The target is a bacterial DUF4279 domain-containing protein: MLNNSIEVTFYMESNDYINMREIDKILNIKNAEFYSKGDLFTSPNKKVQFIIEHSYYSFGIDKEENLNEKINKIMQKIEDIKKNLNYIFKKYKLNKELIIYSWANDEATREYKISLKQIQLLSELGIELKIIHYNI

The starting antibody Fv, numbered sequentially along each chain, is: VH: EVQLVQSGAEVKKPGASVKVSCKASGYTGHNDLIHWVRQAPGQGLEWIGGIDIYSRTPFYRRKFQGRVTMTADTSTSTVYMELSSLRSEDTAVYYCARKISLRRYDAFYWGQGTLVTVSS VL: DVQVTQSPSSLSASVGDRVTITCRSSQSAEQSDGYISLSWYLHKPGKAPQLLIYEASKRASGVPDRFSGSGSGTDFTLTISSLQPEDFATYYCQQSDYIVTTFGQGTKVEIK

Structure prediction before any mutation:
């Protein structure tokens, strides 16, 4: 019984201007978050504004209760769009990361499994894996 | 006019529970965190914990573990913070604060606050 | 756990004074991508905290030029170059990360 939480995010970015709306048209990911360099972000209450200083596109996994199921689902989503990702990565110079955030405030041993097939998928697409763990 | 709107002031007796709501209109995307922070009279700001609206996954500061529960209703864009076994030292203004989902932009913007008074 | 300590805890000043508040963290506020996750807030009784500075040195929209932030690593400074009547308030620094946030204990700026 795991009481720990995990979030998984695929993230791609560039310090250069990239029209991320065009990338979204190619990927058509429902919950994607993206901005192009130079976009103005305005908070919902309009009291906080930034100029976005780098282009980026990210997506995660919606509702999922099991920790390893989140990993498997984002890997499956990446595999499902692999051809579109290959096209995008050939056309644009992007830094690409799969980020696993985890946190717990217990001392139980945690296990996260990434299969050989999943490692090969990340390697073929040039996607780096980053794991960030919080002891809270 | 989109903002964080909290429920109204509450008066509670010791041992009771309180549930404060925070409506976060206009949210889109993933990895959007709503934090809860309180300020007791004469004290500074104290972080309680928060919840990721997208995944509905809560996280609690250890001090409050076991007494606090945070939930989210994504259909109404509303988060809730419930604090149980209230004591007089839980009297405070409780704020929700929104951290946007961009990991590089850590700014908070705040709800109006909810005064919770715990008295016999 | 990250510890954030402000100095001083309080100060008395007059309109027109230069005010300096420091913030020291037990852990670097700099993320691996170069972002500095440290912010400054102004807080008056009965009002929500107001963001002044984010990313250590960037002024939020509508914040007057008299407010400036500086610093890196574990040491940060908020400066008010010429204190105005509306600036008498309590100031907080905040170090934040994806899920964890820590506030300094606050610095109360009072009329001399």
């Amino acid at each position: 019984m795991l009481n720990n939480s995990i979030e998984v995010t695929f993230y791609m970015e560039s310090n250069d201007y990239i029209n991320m709306r065009e990338i979204d048209k190619i990927l058509n990911i429902k919950n994607a978050e993206f901005y192009s360099k130079g976009d103005l972000f305005t908070s919902p209450n309009k009291k906080v504004q930034f100029i976005i200083e780098h282009s980026y596109y990210s997506f995660g996994i919606d509702k999922e209760e099991n920790l390893n199921e989140k990993i498997n689902k984002i890997m499956q989503k990446i595999e499902d769009i692999k051809k579109n990702l290959n096209y995008i990565f050939k056309k644009y110079k992007l830094n690409k990361e799969l980020i696993i955030y985890s946190w717990a405030n217990d001392e139980a041993t945690r296990e996260y499994k990434i299969s050989l097939k999943q490692i090969q998928l990340l390697s073929e697409l040039g996607i780096e894996l980053k794991i960030i763990h919080y002891n809270i | 006019e989109v903002q964080l709107v909290q429920s109204g002031a509450e008066v509670k007796k010791p041992g009771a529970s309180v549930k404060v709501s925070c409506k976060a209109s206009g949210y889109t995307g993933h990895n959007d965190l709503i934090h809860w922070v309180r300020q007791a009279p004469g004290q500074g700001l104290e972080w309680i914990g928060g919840i990721d609206i997208y995944s509905r996954t809560p996280f609690y500061r250890r001090k409050f573990q076991g007494r606090v529960t945070m939930t989210a209703d994504t259909s109404t864009s509303t988060v809730y913070m419930e604090l149980s076994s209230l004591r007089s030292e839980d009297t405070a203004v409780y704020y929700c604060a929104r951290k946007i989902s961009l990991r590089r932009y850590d700014a908070f913007y705040w709800g109006q606050g909810t005064l919770v008074t715990v008295s016999s | 756990d990250v510890q954030v300590t402000q100095s001083p805890s309080s100060l008395s000043a007059s309109v027109g004074d230069r005010v300096t508040i420091t913030c020291r963290s037990s852990q670097s506020a700099e993320q691996s991508d170069g972002y500095i996750s440290l912010s400054w807030y102004l807080h008056k009784p009965g009002k929500a905290p107001q963001l002044l500075i984010y990313e250590a040195s960037k002024r939020a929209s509508g914040v007057p030029d008299r407010f400036s932030g500086s610093g890196s690593g574990t040491d940060f400074t908020l400066t008010i170059s010429s204190l105005q009547p509306e600036d008498f308030a309590t100031y907080y620094c905040q170090q934040s990360d994806y899920i964890v946030t820590t506030f300094g204990q606050g610095t109360k700026v009072e009329i001399k």

All structures and binding outcomes described here come from prediction, and none has been measured.

The first step combines heavy-chain Ser55→Phe with light-chain Tyr54→Ser and scores below the starting design, which remains the current lead. The variant cannot be placed reliably on the target. Losing the serine's hydrogen bond to target Glu7, or the tyrosine's packing against target Phe50, may be responsible.

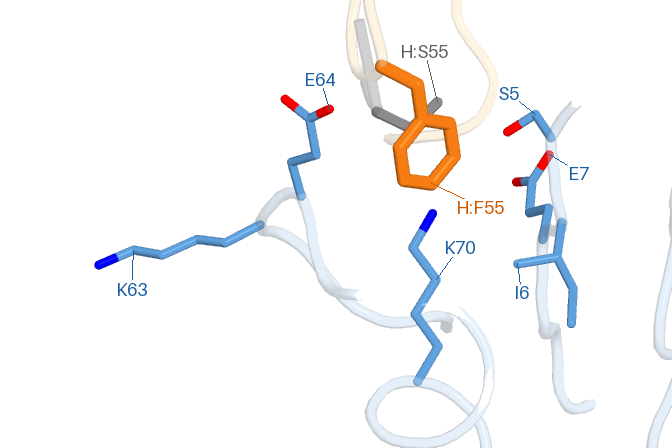
Heavy-chain Ser55→Phe near target Glu7 and Lys70, with the old side chain gray, the new one orange and target residues blue. Each close-up shows one of several predicted models, with close polar atoms joined by dashes; the discussion ignores those that don't recur across predictions.

With heavy-chain Ser55→Asp and Ser101→Arg, predicted binding is essentially unchanged, and neither is kept. Asp55 trades the hydrogen bond to target Glu7 for a like-charge approach, perhaps offset by its salt bridge to target Lys70. Position 101 only grazes the target with either side chain.

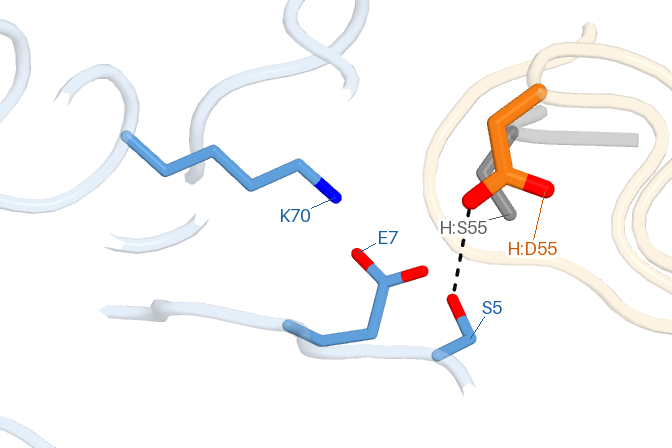
Heavy-chain Ser55→Asp beside target Ser5, Glu7 and Lys70.

Light-chain Ser32→Thr and Tyr54→Phe score about level with the current lead, which stays. Phenylalanine preserves the packing against target Phe50, suggesting that the hydroxyl is dispensable, while position 32 still only brushes target Lys130.

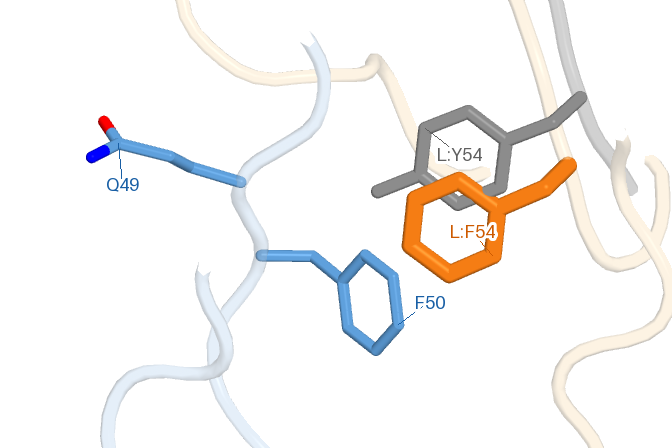
Light-chain Tyr54→Phe with target Gln49 and Phe50.

Heavy-chain Thr57→Gln and Tyr109→Arg sharply reduce predicted binding. In the current lead, Thr57 hydrogen-bonds to target Glu7 and rests on Trp103, while Tyr109 lies against target Ser43, Pro44 and Asn45. Long, flexible replacements may fit these sites poorly, but no dependable structure shows how.

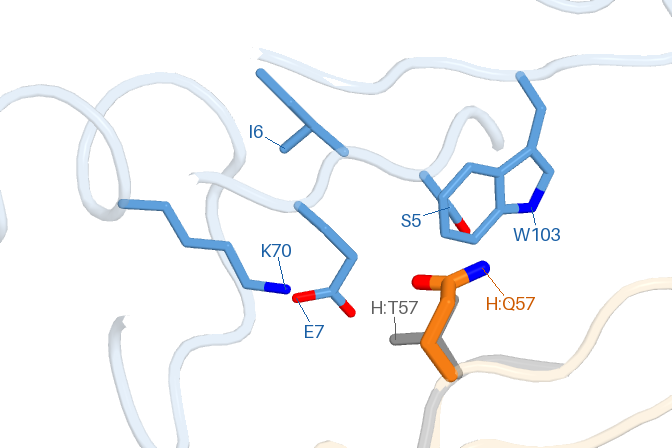
Heavy-chain Thr57→Gln near target Glu7, Lys70 and Trp103.

After heavy-chain Asn31→Ile and Arg103→Ser, computed binding goes down steeply. Isoleucine cannot reproduce the asparagine's hydrogen bond to target Thr9. Serine lacks the reach and charge with which arginine meets target Tyr11 and Glu97. Either loss could matter, as the variant's placement is uncertain.

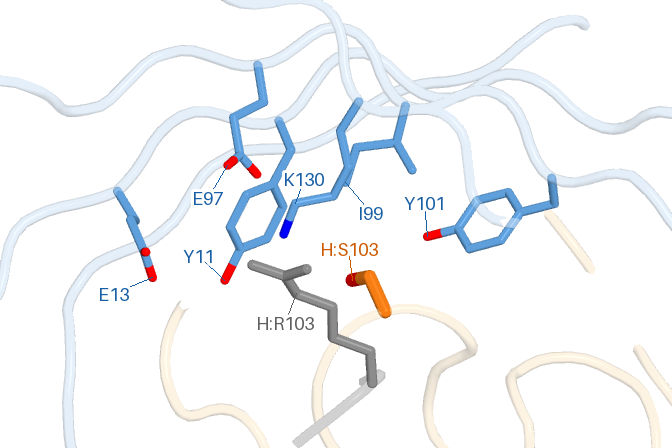
Heavy-chain Arg103→Ser with target Tyr11, Glu13, Glu97 and Lys130.

Heavy-chain Tyr54→Phe and Tyr105→Arg leave predicted affinity about the same and are not retained. Phe54 gives up the hydrogen bond to target Asn31 and nearly all packing on Asn31, Ile61 and Asp62. Arg105 still touches target Phe50 and forms a salt bridge with Glu53, which may compensate.

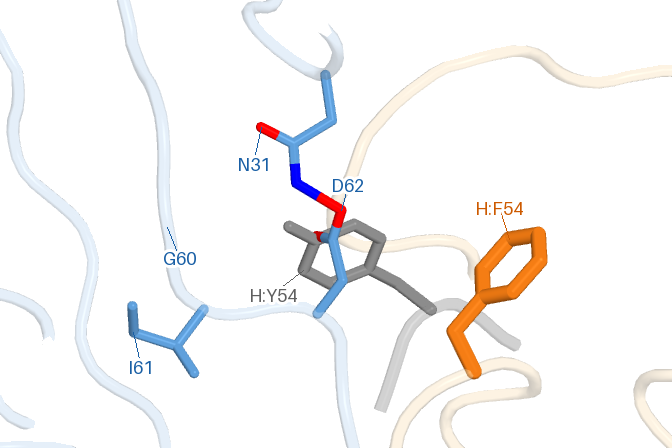
Heavy-chain Tyr54→Phe beside target Asn31, Ile61 and Asp62.

Pairing heavy-chain Leu102→Lys with Arg103→Phe decreases predicted affinity. The leucine packs against target Glu33, Tyr35 and Tyr56, a partly aromatic surface that lysine may cover less well, and phenylalanine cannot keep the salt bridge to target Glu97. The new contacts are unresolved.

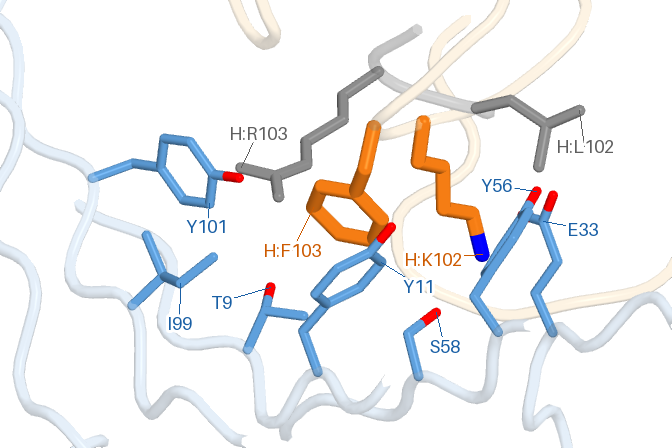
Heavy-chain Leu102→Lys and Arg103→Phe among target Tyr11, Glu33 and Tyr56.

The step carrying heavy-chain Arg103→Asn and Arg104→Ser scores far below the current lead. The arginines form salt bridges with target Glu97 and Glu13, respectively, and Arg104 also hydrogen-bonds to target His54. No reliable complex emerges, plausibly because short, neutral residues leave these acids unpaired.

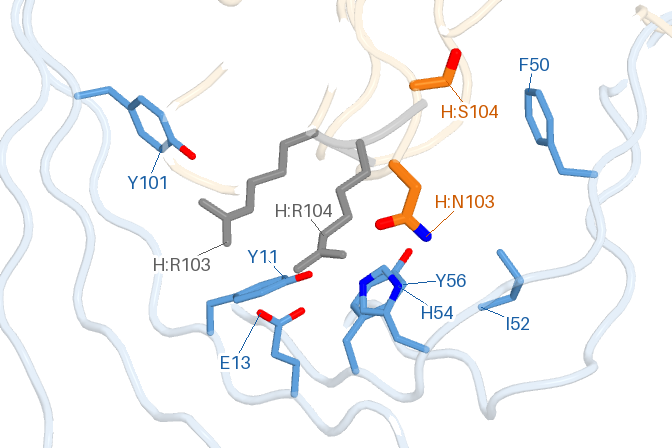
Heavy-chain Arg103→Asn and Arg104→Ser near target Tyr11, Glu13 and His54.

When heavy-chain Tyr109→Arg accompanies light-chain Ile99→Arg, predicted binding is greatly reduced. The isoleucine sits against target Trp103 and Tyr134, so both substitutions put charge where uncharged side chains provide packing. This explanation is tentative because the variant has no well-defined position.

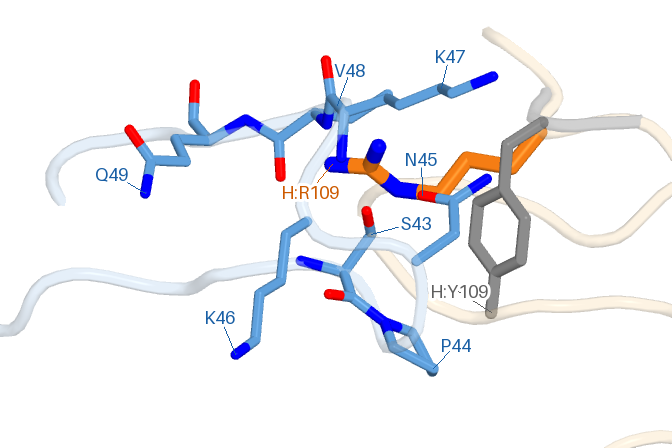
Heavy-chain Tyr109→Arg beside target Ser43, Pro44 and Asn45.

With heavy-chain Tyr54→Asn and Arg103→Asn, computed binding goes down. The modelled arrangement is uncertain, but the smaller amides probably sacrifice both the ring's packing on target Ile61 and Asp62 and the arginine's contacts with target Tyr11 and Glu97.

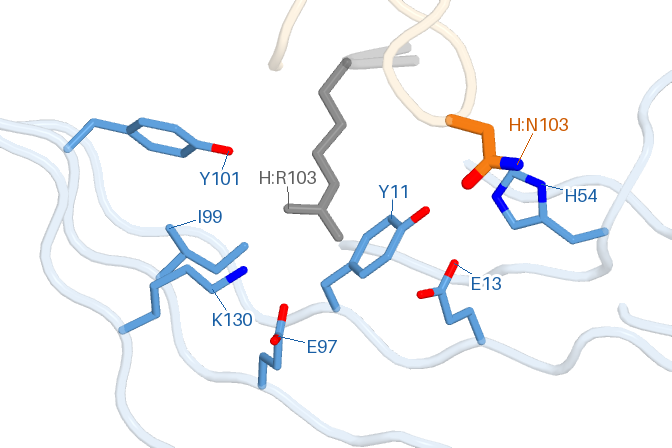
Heavy-chain Arg103→Asn with target Tyr11, Glu13 and Glu97.

Heavy-chain Thr57→Asp and Tyr105→Asp bring a large decrease in predicted affinity. The original residues hydrogen-bond to target Glu7 and the backbone of Glu53, respectively, and the tyrosine covers target Phe50 and Ile52. Repulsion between acids and lost packing are plausible causes, though no trustworthy structure is available.

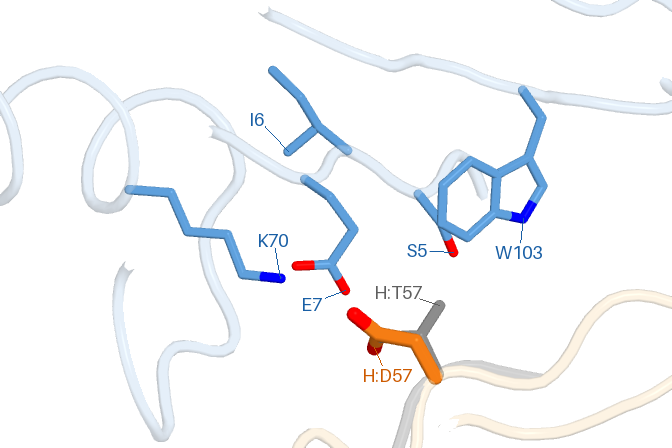
Heavy-chain Thr57→Asp near target Glu7, Lys70 and Trp103.

Heavy-chain Tyr109→Arg with light-chain Tyr98→Phe scores far below the current lead, still the starting design. The light-chain substitution only removes a hydroxyl from a ring lying against target Tyr101, and the new contacts cannot be assigned. Suspicion falls on Arg109, which accompanies a large drop in every pairing, although it is never tested alone.

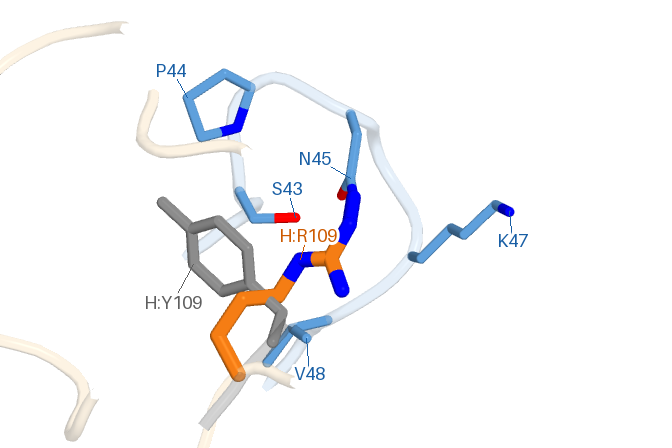
Heavy-chain Tyr109→Arg with target Pro44, Asn45 and Val48.

Heavy-chain Gly29→Phe and Leu33→His greatly improve predicted binding, and this variant becomes the current lead. Whereas Leu33 has no stable target contact, His33 hydrogen-bonds to target Glu7, a suitable partner for a polar donor. Phe29 only skims target Asn31, Ala32 and Glu33.

Elsewhere, heavy-chain Ile100 gains packing on target Ser43, heavy-chain Ser55 and Thr57 release their hydrogen bonds to target Glu7, and heavy-chain Arg104 loses its salt bridge to target Glu13. The histidine's bond may help, and replacing glycine may stiffen the loop, but the contacts do not fully explain so large a gain.

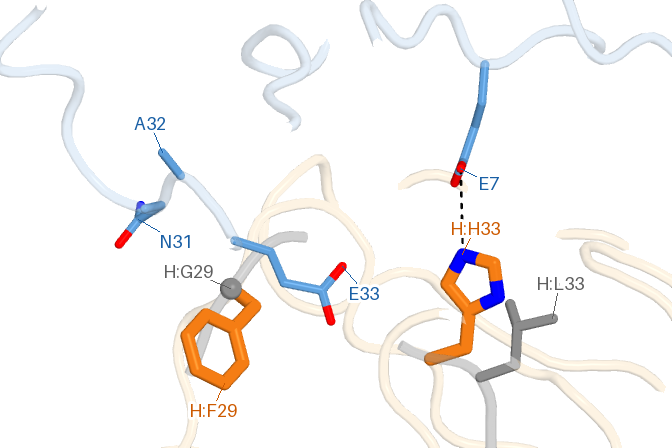
Heavy-chain Gly29→Phe and Leu33→His with target Glu7, Asn31, Ala32 and Glu33.

On adding heavy-chain Asp106→Gln and light-chain Ile99→Tyr, computed binding goes up, and both are carried forward. Tyr99 keeps the packing on target Trp103 and Tyr134, extends it to Tyr101 and Ser102, and hydrogen-bonds to the backbones of target Glu7 and Tyr101. A larger ring with a polar tip appears to suit this aromatic patch. Heavy-chain Ser55 regains its bond to target Glu7 as heavy-chain His33 loses its own. Position 106 makes no lasting target contact before or after, though removing its charge could contribute indirectly.

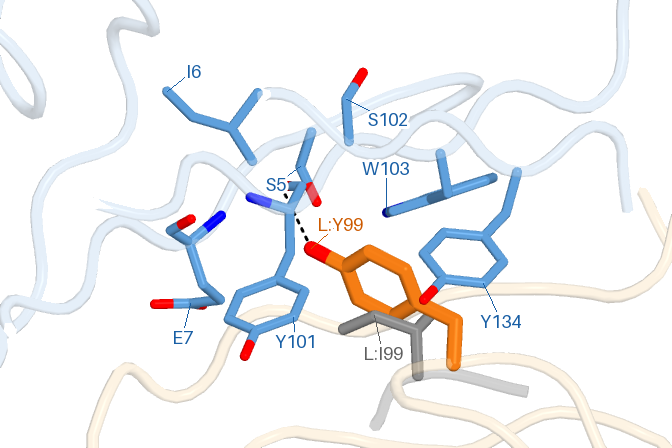
Light-chain Ile99→Tyr among target Glu7, Tyr101, Trp103 and Tyr134.

Heavy-chain Asp52→Asn and Arg56→Glu increase predicted affinity and join the current lead. Asp52 places a negative charge beside target Glu7, whereas the similarly sized Asn52 hydrogen-bonds to it. Arg56 faces the likewise positive target Lys63, whereas Glu56 keeps that packing and adds a salt bridge. Both substitutions plausibly relieve repulsion, and their contributions cannot be separated. Nearby, heavy-chain His33 again replaces Ser55 as a partner of target Glu7, and heavy-chain Asn31 shifts its hydrogen bond from target Thr9 to Glu33.

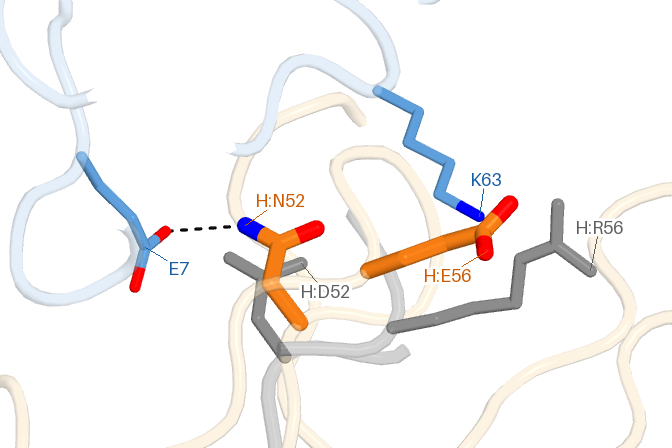
Heavy-chain Asp52→Asn and Arg56→Glu beside target Glu7 and Lys63.

The best design overall carries heavy-chain Gly29→Phe, Leu33→His, Asp52→Asn, Arg56→Glu and Asp106→Gln, plus light-chain Ile99→Tyr. It scores far above the start, and its interface is modelled with confidence. Its sequence is: VH: EVQLVQSGAEVKKPGASVKVSCKASGYTFHNDHIHWVRQAPGQGLEWIGGINIYSETPFYRRKFQGRVTMTADTSTSTVYMELSSLRSEDTAVYYCARKISLRRYQAFYWGQGTLVTVSS VL: DVQVTQSPSSLSASVGDRVTITCRSSQSAEQSDGYISLSWYLHKPGKAPQLLIYEASKRASGVPDRFSGSGSGTDFTLTISSLQPEDFATYYCQQSDYYVTTFGQGTKVEIK

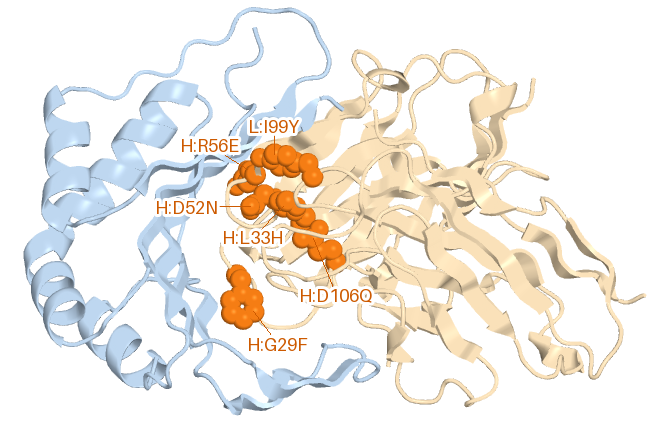
The final complex, with the target pale blue, the binder pale orange and side chains that differ from the start as orange spheres.

Against this target, the predictions favor neutral hydrogen-bond donors at heavy-chain 33 and 52, facing target Glu7, and an acid at heavy-chain 56, opposite target Lys63. They favor tyrosine at light-chain 99, against target Tyr101, Trp103 and Tyr134, and aromatic rings at heavy-chain 29 and 109, against target Glu33 and the Pro44 loop. Arginines appear worth keeping at heavy-chain 103 and 104, which pair with target Glu13 and Glu53 in the final model. Phenylalanine appears tolerated at position 54 of either chain, as does arginine at heavy-chain 105.

The predictions disfavor uncompensated like charges near target Glu7, Glu53 or Lys63, arginine at heavy-chain 109, and small polar residues in place of interface tyrosines. Because every substitution is tested in a pair, each preference for a single position remains an inference.